The target is a Rap1a immunity protein domain-containing protein from Legionella.

Target sequence: MKYFKIKLPLFAIFLMIPLYTYSSDSFILWKKCEGYINSTELIKSNGNVTSLEDPKIRLSLDGNFCVGYIHGFLDAQSSMQAKKYCPPYPMDTYQIAKVYSKYIQEHPEKLHQNSKITLLEALITYFPCRN

Starting binder: LEELKKEADESGLEGYPEVQHAVAEIDLFEKLYENKLEKSGGKPTEETEIAEEYIEQSVYNFARIIEFKKSQ

A model of the two together, with the target as the first chain:
């Protein structure tokens, strides 16, 4: 705490930073998951990568974000007592990414919503539970 | 890597699109590394180091995917 007393203008500037900006929005997750989907299709094209700037690298890195996000979401959901969706077991993250992309494309008004909310909604929509 | 591929095979996971994608990603970055190493005449460069980091990350991701599939 010995730095607070010296630079009040900098302290005030830090207070103006939005504290809620750490949530992933649906546009970000959607674009990452399209990277996953597209990189999967490009693998079948048998293209070689010879440059660090090749777009296949970026698509693959975006895909890794998508997979990690969905895995973390599903792990958190598995710790809950009641599931709101009933997917085929075992789940495949590629299938979930496609389901999410379809949901977002059908609901462009939700692009700024929290991605955890829209991912849950997509799973409920396409994997409804039966009585 | 070979241990992870053996584990996936023994667990019946090879056919899942998620697993196939992870294996193909490793192959993609290994080929990038080989291309950059050939261009440098076998000498390590910044580009070969970056490609090695991508390989390491993709192998880690493959391991995570195997563990996720086995936990379901």
């Amino acid at each position: 705490m010995k730095y607070f007393k010296i630079k009040l203008p900098l302290f005030a500037i830090f207070l103006m930073i939005p504290l809620y900006t750490y949530s992933s929005d649906s546009f970000i997750l959607w674009k990452k998951c399209e990277g996953y989907i597209n990189s999967t299709e490009l693998i079948k094209s048998n293209g070689n990568v010879t440059s660090l700037e090749d777009p296949k690298i970026r698509l693959s890195l975006d895909g890794n974000f998508c997979v990690g996000y969905i895995h973390g979401f599903l792990d958190a959901q598995s710790s809950m007592q009641a599931k709101k969706y009933c997917p085929p077991y075992p789940m495949d993250t590629y299938q979930i990414a496609k389901v999410y992309s379809k949901y977002i494309q059908e609901h462009p008004e939700k692009l700024h919503q929290n991605s955890k909310i829209t991912l849950l909604e997509a799973l409920i929509t396409y994997f409804p539970c039966r009585n | 890597l070979e241990e992870l591929k053996k584990e996936a095979d023994e667990s019946g996971l090879e056919g899942y699109p998620e697993v196939q994608h992870a294996v193909a990603e490793i192959d993609l970055f290994e080929k990038l590394y080989e291309n950059k190493l050939e261009k440098s005449g076998g000498k390590p460069t910044e580009e070969t180091e970056i490609a090695e980091e991508y390989i390491e990350q993709s192998v880690y991701n493959f391991a995570r995917i195997i563990e996720f599939k086995k936990s379901q």

All structures and binding changes here come from computational modelling, not measurement.

How does the H21L design compare with the starting binder in affinity? The two are predicted to match closely. The binder's His21 hydrogen-bonds to target Ser39 and Thr40 and rests against Tyr36. Leucine keeps Tyr36 and trades those bonds for contact with target Ile43 and Tyr94, apparently an even exchange. The starting binder remains the current lead.

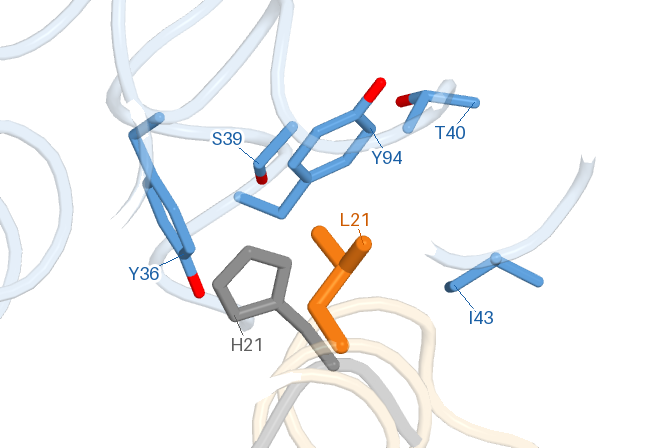
H21L near target Tyr36, Ser39, Thr40, Ile43 and Tyr94, with the old side chain gray, the new one orange and target residues blue. The close-ups each come from a single predicted structure, whose polar contacts are dashed; the description keeps to bonds found in a majority of the models.

Do E18L, L28K and N35Q together push affinity up or down? Far down, the model predicts. In the current lead, Glu18 hydrogen-bonds to target His71 and Thr93, while the binder's Leu28 and Asn35 meet target Val49 and Thr50, respectively. The edited binder cannot be placed reliably, so contacts cannot explain the drop or single out an edit.

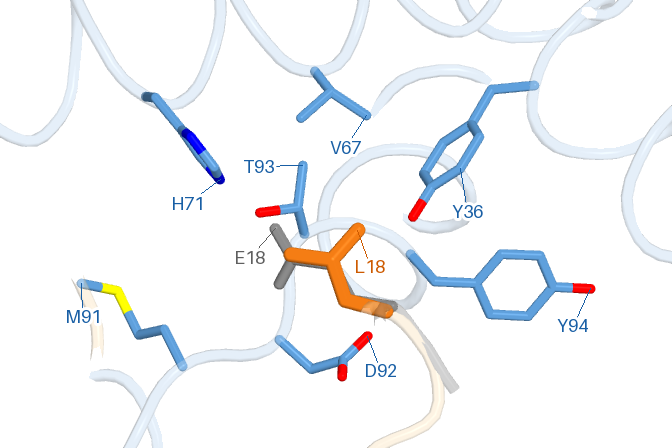
E18L laid onto the earlier design's pose, near target His71, Asp92 and Thr93.

Is there any binding benefit from E25L, L28I and I65N? Neither benefit nor harm is predicted. The binder's Leu25 gives up glutamate's hydrogen bonds to target Ser60 and Asn64 but still touches Ser60. Its Ile28 retains target Val49, and its Asn65 keeps target His71 while losing Val67. The current lead stays.

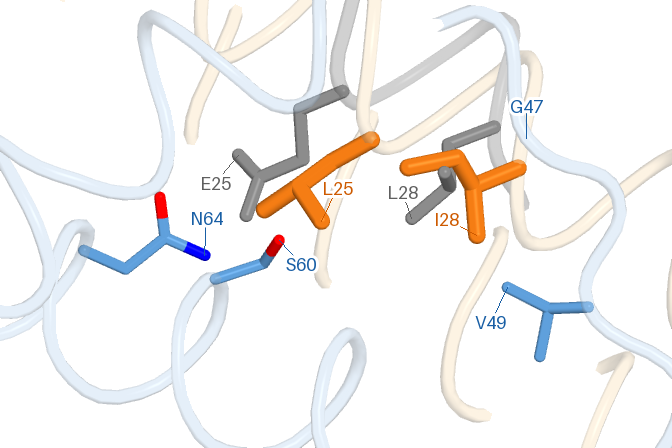
L28I and E25L with target Val49, Ser60 and Asn64.

What's the binding verdict on F68M? Indifferent, with no real change predicted. The binder's Phe68 lies against target His71 and Leu74, whereas methionine meets His71 and Asp75. A flexible nonpolar chain seems an adequate substitute for the ring, but the edit is not kept.

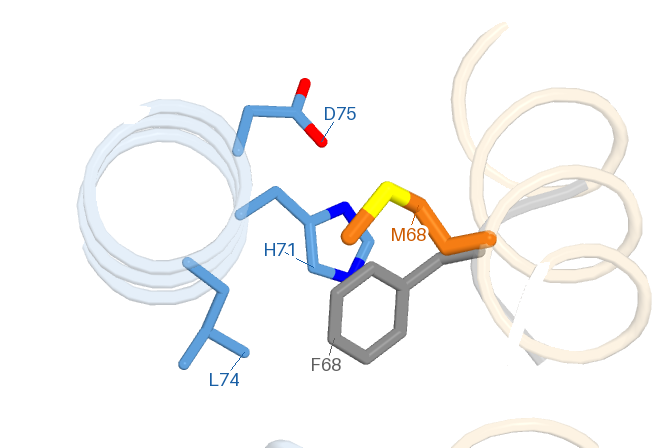
F68M with target His71, Leu74 and Asp75, the old binder laid onto the new pose.

After Y16N, does the binder attach better than before? No, it is expected to attach about as well. Tyr16, in a binder loop, leans on target Pro90, while asparagine finds no lasting partner. Elsewhere, binder Arg64 gains a hydrogen bond to target His71, and binder Lys69 loses its salt bridge to target Asp92. The loop contact appears dispensable.

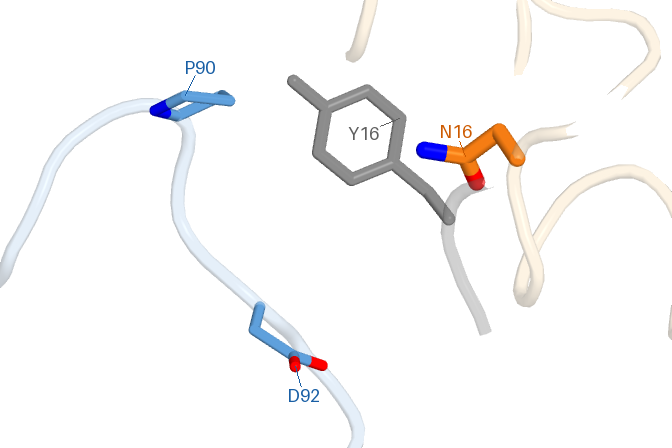
Y16N with target Pro90 and Asp92.

Does H21E give better affinity than the current lead has? No, computed affinity is about equal. Glutamate preserves histidine's contact with target Tyr36 and its hydrogen bond to Ser39, but lets go of Thr40. This spot on the binder's second helix seems to accept quite different chemistries.

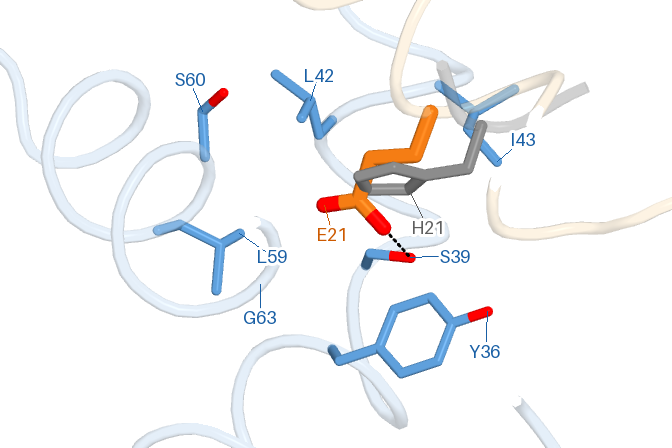
H21E with target Tyr36, Ser39, Leu42 and Ile43.

How does the E18S design compare with the current lead? It is predicted to outperform it by a wide margin, and becomes the new lead. Early in the binder's second helix, Glu18 hydrogen-bonds to target His71 and Thr93 but puts its negative charge near target Asp92. Serine gives up those bonds, keeps a backbone hydrogen bond to Asp92 and adds another through its hydroxyl. Relief from charge repulsion, perhaps with a better fit for a small side chain, is the likely reason.

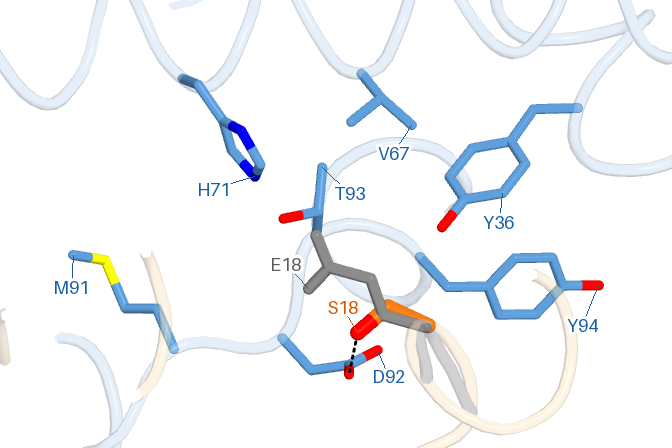
E18S with target His71, Asp92 and Thr93.

Does I65L move affinity up or down? Neither way, according to the prediction. On the binder's third helix, Ile65 touches target Val67, and leucine touches His71 instead. One modest contact replaces another, and isoleucine stays.

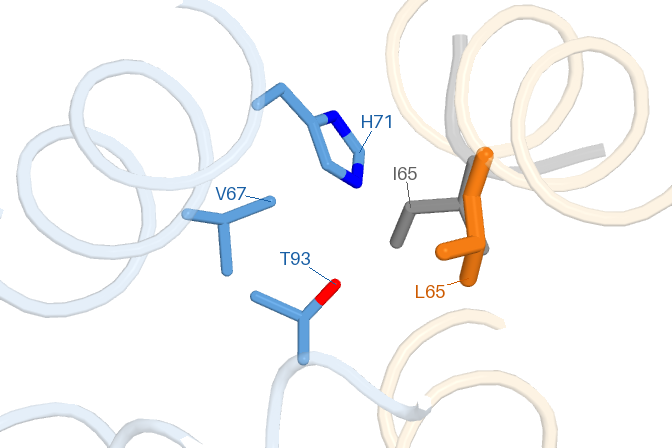
I65L with target Val67, His71 and Thr93.

Does binding gain anything from S18V? The model finds no gain and no loss. Valine drops serine's hydrogen bonds to target Asp92 and nestles against Val67 and Thr93. This suggests that being small and uncharged matters more at binder position 18 than any particular bond. Serine is retained.

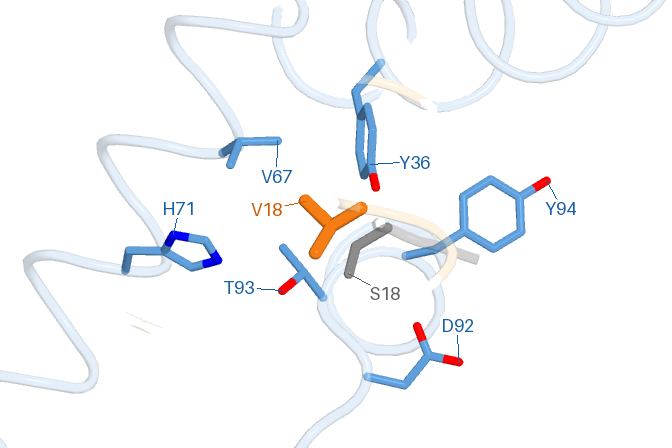
S18V with target Val67, Asp92 and Thr93.

What's the verdict on Q57M? Favorable: predicted binding is stronger, and the edit is carried forward. Gln57, on the binder's third helix, only grazes target Leu61, whereas methionine settles against both Leu61 and Asn64. Its nonpolar chain probably suits the leucine surface better than an amide does. Nearby, binder Glu25 switches its hydrogen bond from target Asn64 to Ser60.

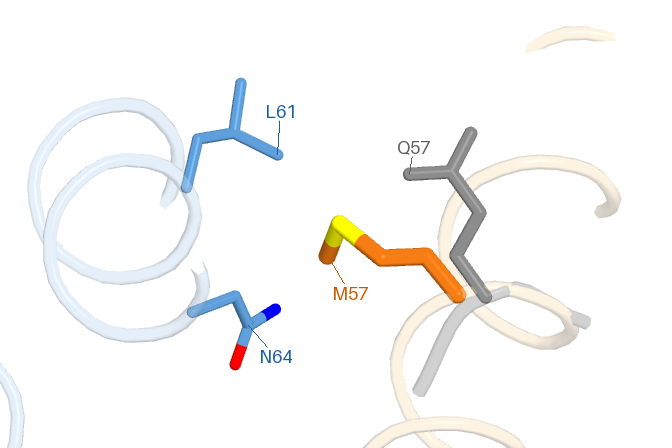
Q57M with target Leu61 and Asn64.

Does the binder hold on better after F68W? No, it is predicted to hold far less well. Tryptophan keeps phenylalanine's contacts with target His71, Leu74 and Met91, and even adds a hydrogen bond to Asp75. However, binder Arg64 loses its contacts with target Asn64 and Val67, and binder Phe29 leaves target Ser60. The larger ring may unsettle the surrounding fit, so phenylalanine stays.

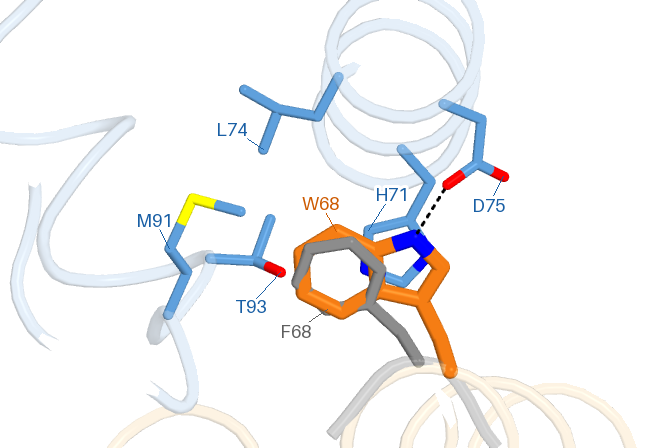
F68W with target His71, Leu74, Asp75 and Met91.

Do D9K, E25F and K36L give better affinity than the current lead has? Yes, predicted affinity is better, and all three are carried forward. Binder Glu25 reaches only target Ser60, but phenylalanine spreads across Tyr36, Ser39, Leu42, Ser60 and Gly63. Position 9, on the binder's first helix, has no stable target contact before or after, and binder Leu36 loses lysine's hydrogen bond to the backbone of target Thr50. The ring's broad coverage is a plausible source of the gain, though this design cannot separate the edits.

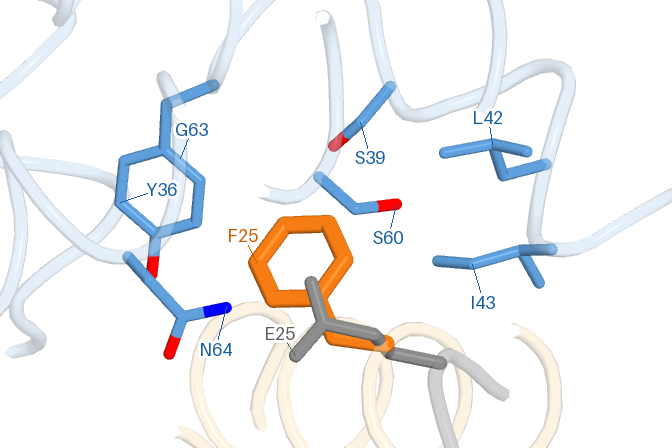
E25F with target Tyr36, Ser39, Leu42, Ser60 and Gly63.

How does a design with L32W, S58Q and F68Y compare with the current lead? Its modelled affinity falls far short. Binder Trp32 keeps target Val49 and Ile57 but exchanges Thr50 and Ser51 for Leu52. Binder Gln58 loses serine's hydrogen bond to target Asn64, and binder Tyr68 loses target Met91. The binder's Phe25 also slips from target Tyr36 and Gly63. Three larger side chains may disturb the fit, but none can be blamed alone.

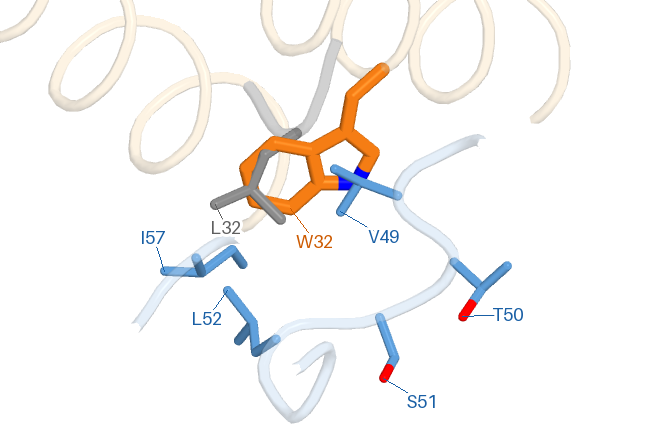
L32W with target Val49, Thr50, Ser51, Leu52 and Ile57.

Does N35R raise affinity or lower it? Neither, the prediction suggests. The binder's Asn35 hydrogen-bonds to Asn48 and the backbone of Val49 in a target loop, and touches Thr50 there. Arginine retains only the Thr50 contact, so those bonds appear to add little.

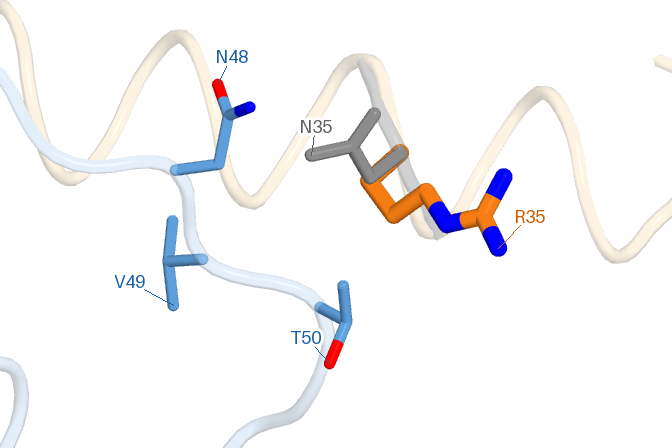
N35R with target Asn48, Val49 and Thr50.

Is there a benefit from E47Q, I50V and I65V? None is computed, and no harm either. The binder's Gln47 and Val50 both meet target Leu52, as their predecessors do. Its Val65 only brushes target Val67, His71 and Thr93, where isoleucine sits firmly against the first two. The set is tolerated but not kept.

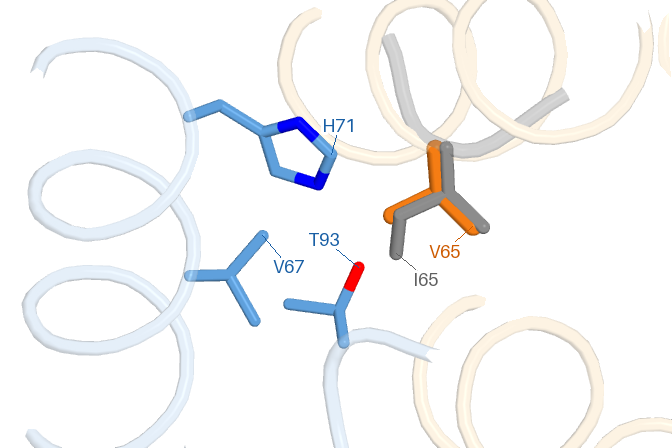
I65V with target Val67, His71 and Thr93.

What's the binding verdict on H21A, F25R and N35K? Essentially no change is predicted. Binder Ala21 touches only target Thr40, giving up histidine's wider contacts, and binder Lys35 keeps just target Thr50. Binder Arg25 loses most of the ring's coverage but lies along target Ser60 and hydrogen-bonds to Asn64. New contacts elsewhere, such as binder Leu28 with target Ile43, may compensate, though the contacts do not fully explain the tie.

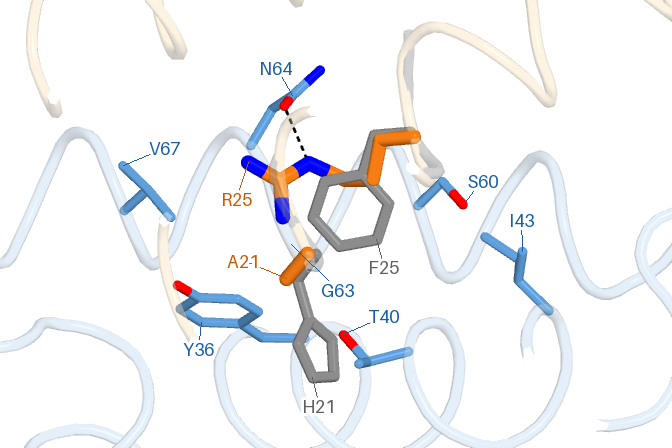
F25R and H21A with target Tyr36, Thr40, Ser60 and Asn64.

With F25Q, does the binder attach better than before? No, it is expected to attach less well. Glutamine hydrogen-bonds to target Asn64 and the backbone of Ser60, but abandons the ring's contacts with Tyr36, Ser39, Leu42 and Gly63. This single edit supports a real contribution from binder Phe25. Arginine may fare differently because of its longer chain or its accompanying edits.

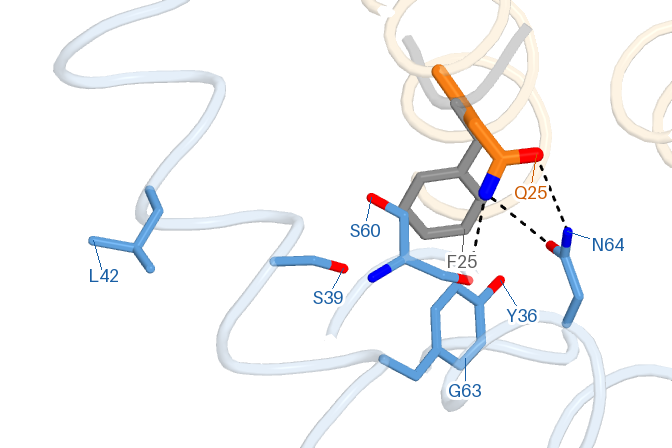
F25Q with target Tyr36, Ser39, Leu42, Ser60, Gly63 and Asn64.

The best design overall carries D9K, E18S, E25F, K36L and Q57M, and is predicted to bind far better than the starting binder.

Final sequence: LEELKKEAKESGLEGYPSVQHAVAFIDLFEKLYENLLEKSGGKPTEETEIAEEYIEMSVYNFARIIEFKKSQ

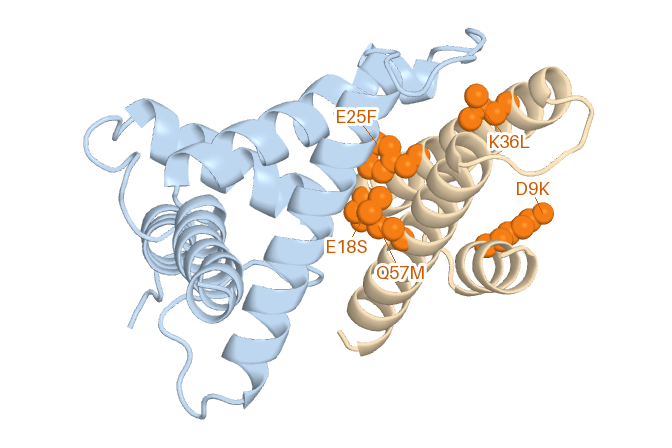
The final complex, with the target pale blue, the binder pale orange and side chains that differ from the start as orange spheres.

The predictions favor a binder that engages this target through its second and third helices. Binder position 18 wants a small, uncharged residue, serine or valine, beside target Asp92 and Thr93. Position 25 does well with phenylalanine across the patch around target Tyr36, Leu42 and Ser60, and position 57 with methionine near target Leu61 and Asn64. Position 68 accepts phenylalanine or methionine against target His71. The binder's nonpolar Leu28, Phe29 and Leu32 cover the surface around target Val49 and Ile57, although their individual contributions are untested. Binder positions 16, 21, 35 and 65 tolerate substitution.

The predictions argue against glutamate at binder position 18, glutamine at 25 and tryptophan at 68, and against combining E18L, L28K and N35Q or L32W, S58Q and F68Y. On this surface, an extra hydrogen bond seems a poor bargain when it comes with charge repulsion or lost packing.